The target is a response regulatory domain-containing protein from Xanthomonadaceae.

Target sequence: MKPIRILLIEDNSTDAELIGFELEDAGIHCELVRVELRQELETALERHDWTLAICDSRLPGLGGEDAFALIRQTLPQLPVLFCTGGETDPESPLATTISQAHGHISKDCLSELVPAILKLRLF

Starting minibinder sequence: SSEEERRRLREFDEAIFEEIYAAAREEVQRRGPSRELRRRLLEVLRDARRAAAAELRRRGLPGFERDVDEVARPQEERIAALQ

The predicted pose of the binder on its target:
């Protein structure tokens, strides 16, 4: 069985820790690696053993649509779930980007995170 | 004016986050730290952030997410430092 390694693109420590609690409570034993900045994301994408990326709508200096594009350009087979903390303008480029991802969870409904991961059948 | 309204809302939000920290500190002192308490405190912080951002957005005040981040982050860090 391959180890589960999750790339978490999230600059807010409260949200990152809550996501970690949700995974632990569901019994998902994984390496959760957090990146907060574009350069950290670029470095993380040099690895090819990621199971899944969980992506916020934006980081400082890097919009969520740009983060998604970088992931798709570098690791086109890496599944991406967006986990976002607010309403997304349905006419924005971010809304289009989210519709292209493998799923979308609200940070207000983290109970949906693990079901969304399991739907991807990655392990 | 919308600048004055923004300032009043920022002051209100700042007081809310300071109050969340004060309550969190008191609760940790009373009960001791635990995983369950920590999770609940983080959920309060997340919900407070979302509520503050939503209220600013409802009032049509641009640039507000940075204002919420600026008032929330110091108290989030203080709560994270509670054992």
């Amino acid at each position: 069985m391959k180890p589960i390694r999750i790339l978490l693109i999230e600059d807010n420590s409260t949200d990152a820790e809550l996501i970690g609690f949700e995974l632990e409570d569901a019994g998902i034993h994984c390496e959760l690696v957090r990146v907060e900045l574009r350069q950290e994301l670029e470095t993380a994408l040099e690895r090819h053993d990621w199971t899944l990326a969980i992506c916020d709508s934006r980081l400082p200096g890097l919009g969520g649509e740009d983060a998604f594009a970088l992931i798709r350009q570098t690791l086109p087979q890496l599944p991406v779930l967006f986990c976002t903390g607010g309403e997304t303008d349905p006419e924005s480029p971010l809304a289009t980007t989210i519709s292209q991802a493998h799923g979308h969870i609200s940070k207000d409904c983290l109970s949906e995170l693990v079901p969304a991961i399991l739907k991807l059948r990655l392990f | 004016s919308s600048e004055e309204e923004r300032r009043r809302l920022r002051e209100f939000d700042e007081a809310i986050f300071e109050e969340i920290y004060a309550a969190a500190r008191e609760e940790v002192q009373r009960r001791g730290p635990s995983r369950e308490l920590r999770r609940r405190l983080l959920e309060v912080l997340r919900d407070a952030r979302r509520a503050a951002a939503a209220e600013l957005r409802r009032r049509g005040l641009p640039g507000f997410e940075r204002d919420v981040d600026e008032v929330a982050r110091p108290q989030e860090e203080r709560i994270a430092a509670l054992q």

Nothing here was measured: all structures and outcomes are computed predictions.

The binder's R46, on helix 2, rests against target L18 and hydrogen-bonds to the backbone of target K107. How does the mutant R46H compare with the starting design?

Result: It is predicted to bind far worse, so the starting design remains the incumbent, the best so far. H46 keeps those contacts, packs against target K107 and hydrogen-bonds to target D15. Binder R49 and E76 gain hydrogen bonds to target N12 and T14, respectively, but binder L42 leaves target F21. That lost nonpolar packing may outweigh the polar gains.

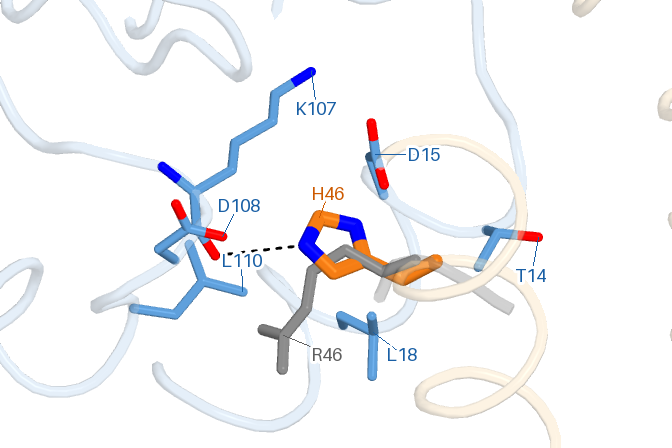
R46H, with the old side chain gray, the new one orange and target residues, including D15, L18 and K107, blue. Throughout, dashed lines are the polar contacts of just the one model drawn; the text follows the consensus of the predictions, so the two can differ.

On binder helix 2, L42 nestles among target T14, E17, L18 and F21, while L45 only grazes T14. What does L42V+L45N do?

Result: The pair is strongly disfavored by the calculation, and the binder cannot be placed reliably on the target. Shortening one leucine and making the other polar may erode the helix's nonpolar face, though their effects cannot be separated.

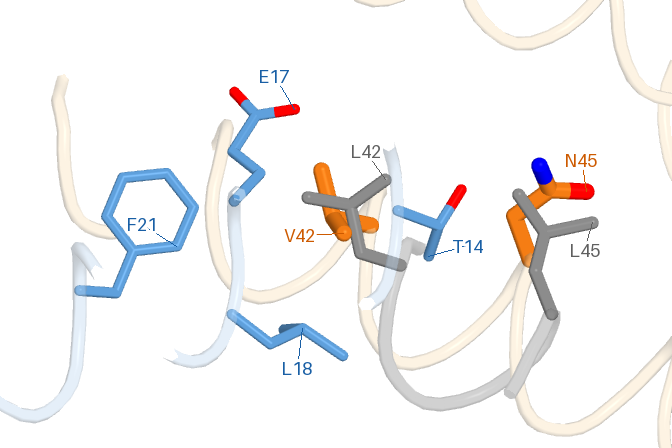
L42V+L45N beside target T14, E17, L18 and F21.

Binder L45 sits just within reach of target T14. How does the substitution L45F fare?

Result: It underperforms in silico. F45 finds no lasting target contact. Binder R38 and E43 gain packing against target F21 and L18, respectively, binder R50 shifts from target D108 to K107, and binder L42 loses F21. The bulky ring may disturb how the helix sits.

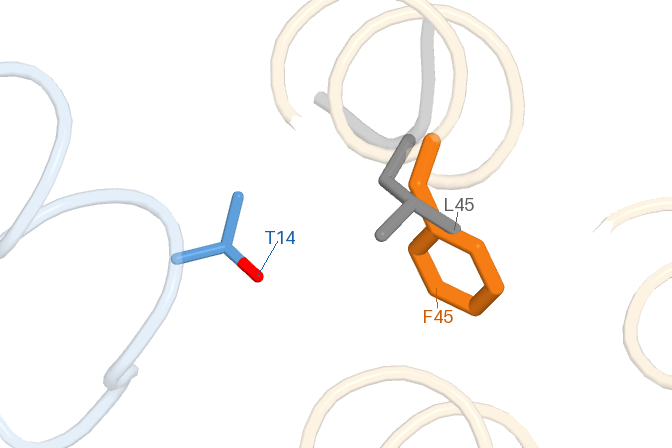
L45F with target T14.

Binder L45 skims target T14, and its neighbor R46 meets target L18 and the K107 backbone. What follows from L45H+R46Q?

Result: Binding is predicted to weaken greatly. No dependable bound arrangement emerges, so contacts cannot show which substitution is responsible.

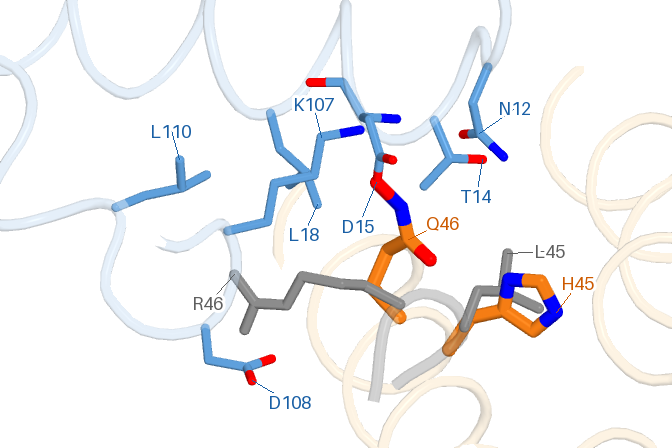
L45H+R46Q near target T14, D15, L18 and K107.

Binder R38, on helix 2, lies against target E17 and forms a salt bridge with it. What happens with R38Y?

Result: This mutant is inferior by the score. Y38 hydrogen-bonds to target E17 and packs against E17 and F21, and binder E43 and E76 also gain contacts. However, binder R35 loses its salt bridge to target D25, and binder L42 and R50 part from target F21 and D108. A neutral ring probably suits this acidic patch less well than arginine.

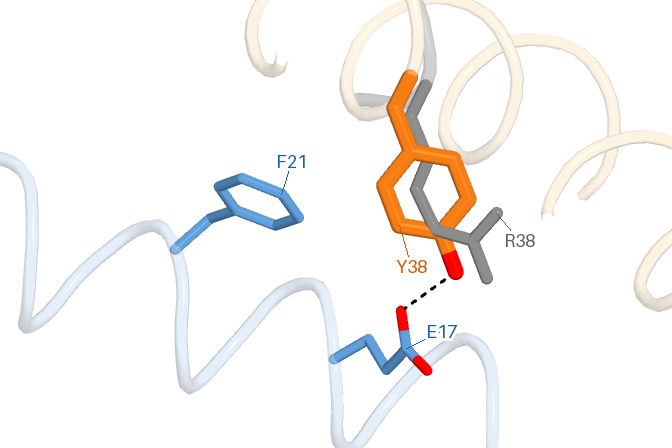
R38Y facing target E17 and F21.

Binder R35, on helix 2, leans on target F21 and forms salt bridges with target E24 and D25; binder R73, on helix 3, brushes target D11. How does R35H+R73N compare?

Result: It is predicted to bind much worse, and its position on the target is uncertain. Removing positive charge near an acidic surface is a plausible cause.

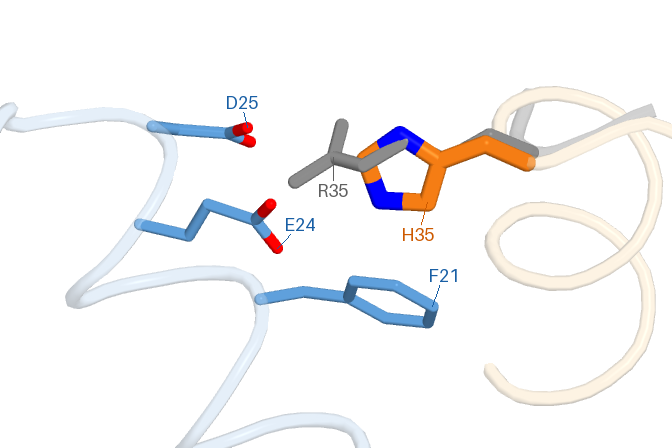
The R35H substitution with target F21, E24 and D25.

Binder E76, on helix 3, makes only glancing contact with target N12 and T14. What is the effect of E76L?

Result: The calculation strongly disfavors it and yields no trustworthy complex. Leucine's side chain cannot hydrogen-bond, which may matter beside these polar target residues.

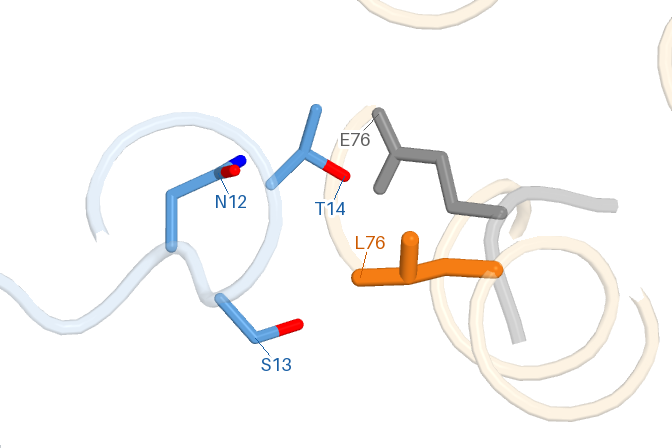
E76L next to target N12, S13 and T14.

Binder R46 contacts target L18 and the K107 backbone, while binder A53, farther along helix 2, has no regular target partner. How does R46H+A53K fare?

Result: It outperforms the starting design in silico and becomes the incumbent, so both substitutions carry forward. H46 hydrogen-bonds to target D15 and D108 and packs against target L18 and K107. Binder R49 gains a hydrogen bond to target N12 and a salt bridge with D15, and binder E76 hydrogen-bonds to target T14.

Since R46H alone does far worse, adding A53K makes the difference, although its effect without H46 is untested. The lysine's own contact does not explain this, as it sits near the like charge of target R58. The benefit may be indirect: here binder L42 stays on target F21 while the polar network forms.

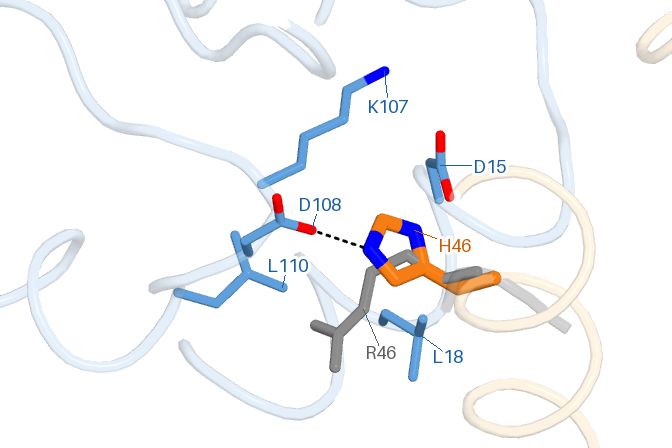
The R46H substitution among target D15, L18, K107 and D108.

Binder R49, on helix 2, now hydrogen-bonds to target N12 and pairs with the charge of target D15. What does R49K do?

Result: It is predicted to weaken binding sharply. K49 still bonds to N12 but lacks the D15 salt bridge, and binder E76 loses a hydrogen bond to N12. Positive charge alone seems insufficient; arginine's longer reach and branched tip probably let it span N12 and D15.

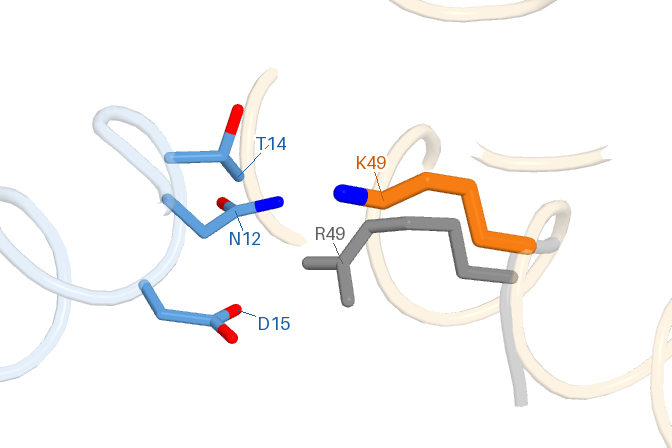
R49K with target N12, T14 and D15.

Binder F17, on helix 1, has no consistent target contact, and binder L45 lightly meets target T14. What comes of F17M+L45F?

Result: The mutant is far inferior by the score. Neither new side chain engages the target steadily, and binder H46 loses its hydrogen bond to target D108. Altered packing within the binder may be reaching the interface.

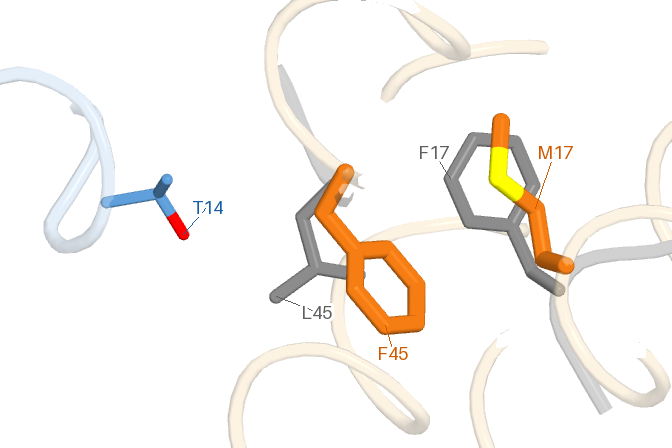
F17M+L45F, shown with target T14.

Binder R73 has only a marginal contact with target D11. How does R73N fare as a single substitution?

Result: It underperforms badly in silico, with no well-defined placement on the target. The arginine may supply longer-range attraction or support the binder's fold, but its slight contact leaves the size of the loss unexplained.

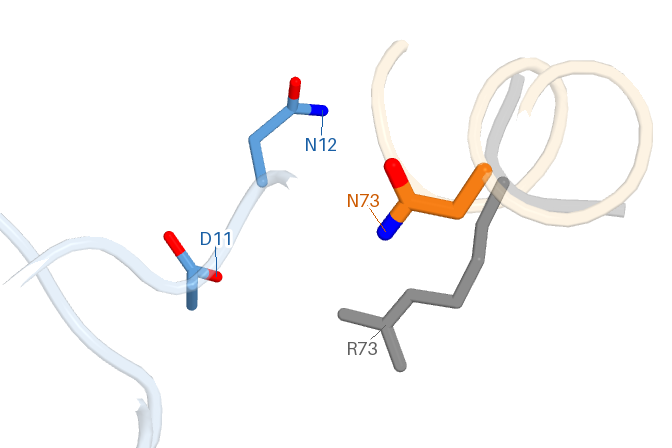
R73N superimposed on the incumbent's pose, near target D11 and N12.

Binder R49 links target N12 and D15, whereas binder E65, on helix 3, holds no lasting target contact. What happens with R49W+E65P?

Result: Predicted binding is much worse, and the bound geometry is unreliable. Tryptophan cannot form the salt bridge and proline may distort helix 3; either could contribute.

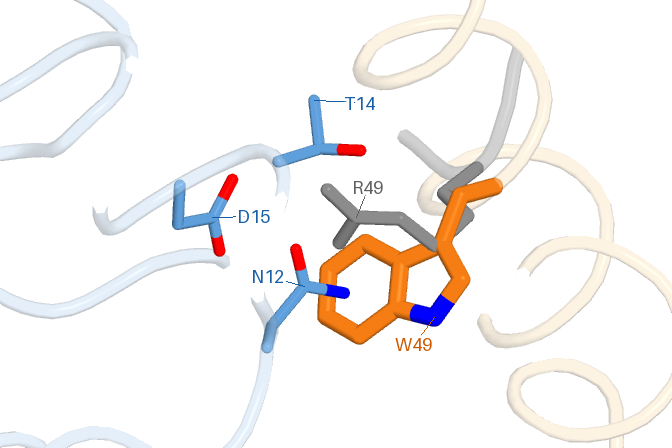
The R49W substitution beside target N12, T14 and D15.

In the incumbent, binder R38 lies against target E17 and F21 and forms a salt bridge with E17, while binder L42 touches target T14, E17, L18 and F21. How does R38N+L42H compare?

Result: It is heavily disfavored by the calculation. N38 keeps only F21, H42 keeps all but F21, and binder H46 loses its hydrogen bond to target D15. The likely costs are the missing charge pair and a polar ring in a largely nonpolar contact.

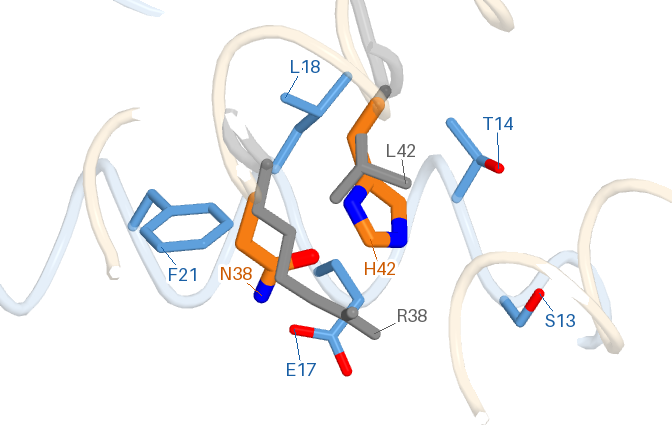
R38N+L42H against target T14, E17, L18 and F21.

Binder R38 pairs with target E17 and rests on target F21; binder R57, also on helix 2, has no stable target partner. What does R38H+R57N do?

Result: The pair is predicted to weaken binding substantially. H38 stays on F21 but offers E17 a hydrogen bond in place of the salt bridge. Binder R35 loses its bridge to target D25, and binder H46 its bond to target D108, while N57 remains unengaged. Reduced positive charge at either position may be responsible.

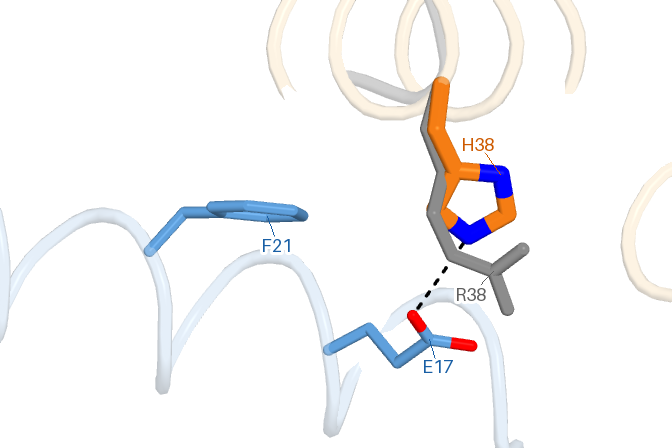
The R38H substitution with target E17 and F21.

Binder R49 offers a hydrogen bond to target N12 and a salt bridge to target D15. What is the effect of R49L?

Result: By the score it is greatly inferior, and no convincing complex is found. Leucine can make neither interaction, which supports the idea that this site needs arginine's polar tip.

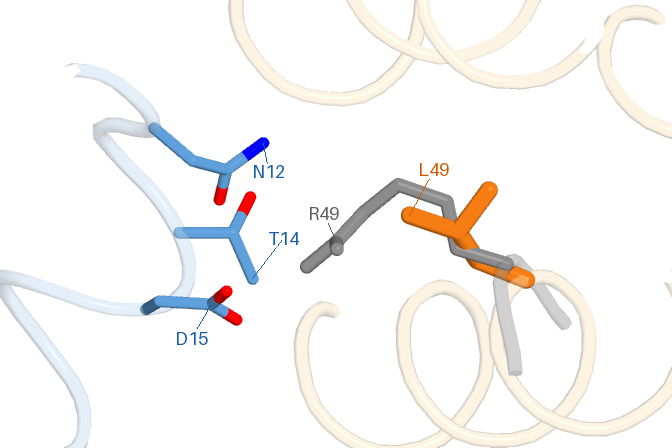
R49L superimposed on the incumbent's pose, near target N12, T14 and D15.

Binder E43, within helix 2, just reaches target L18. How does E43P fare?

Result: It is predicted to bind far worse, with no settled position on the target. Proline lacks the backbone amide hydrogen that a helix relies on, so it probably disrupts the main contact helix.

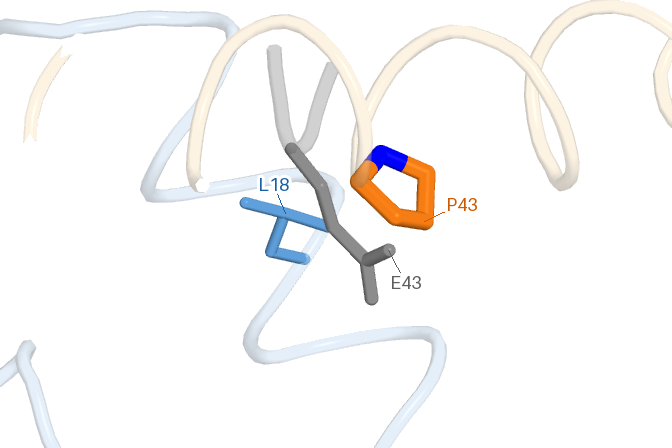
E43P beside target L18.

Binder F12, on helix 1, makes no persistent contact with the target. What follows from F12E?

Result: The calculation favors it, and it carries forward into a new incumbent. E12 makes no steady target contact either, so contacts do not explain the gain. An effect on the binder's own structure is possible.

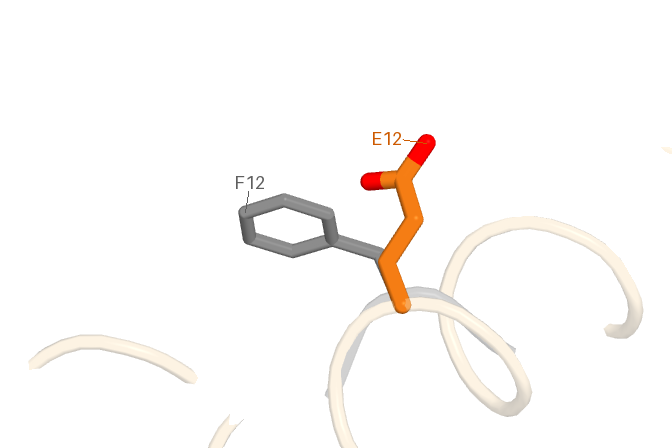
F12E, with no target residue near enough to be drawn.

The best design overall is F12E+R46H+A53K, which is predicted to bind far better than the starting design.

Final sequence: SSEEERRRLREEDEAIFEEIYAAAREEVQRRGPSRELRRRLLEVLHDARRAAKAELRRRGLPGFERDVDEVARPQEERIAALQ

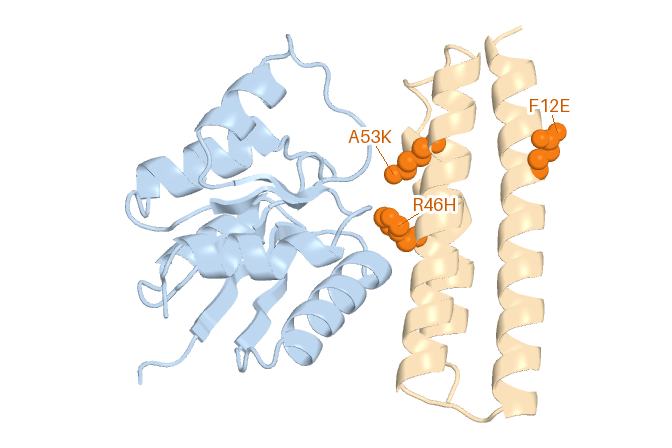
The whole final complex, with the target pale blue, the binder pale orange and the side chains that differ from the start as orange spheres.

Against this target, the predictions favor an unbroken binder helix 2 with a nonpolar center flanked by arginines. Leucine at binder position 42 covers target T14, E17, L18 and F21. On one side, binder R35, R38 and R39 surround F21 and form salt bridges with target E17, E22, E24 and D25. On the other, binder R49 spans target N12 and D15, where even lysine falls short, and binder R50 pairs with target D108. The roles of R39 and R50 rest on modelled contacts alone, as neither is varied.

Histidine at binder position 46 links target D15 and D108, but is favored only in company with K53. On binder helix 3, the predictions favor keeping E76, which hydrogen-bonds to target N12 and T14, and R73, despite its faint contact. They also favor glutamate at binder position 12, away from the interface. The changes to avoid are neutralizing the arginines near this acidic surface, placing proline in the contact helix and enlarging binder L45. Shrinking L42 or making it polar also appears unfavorable, though that evidence comes only from paired substitutions.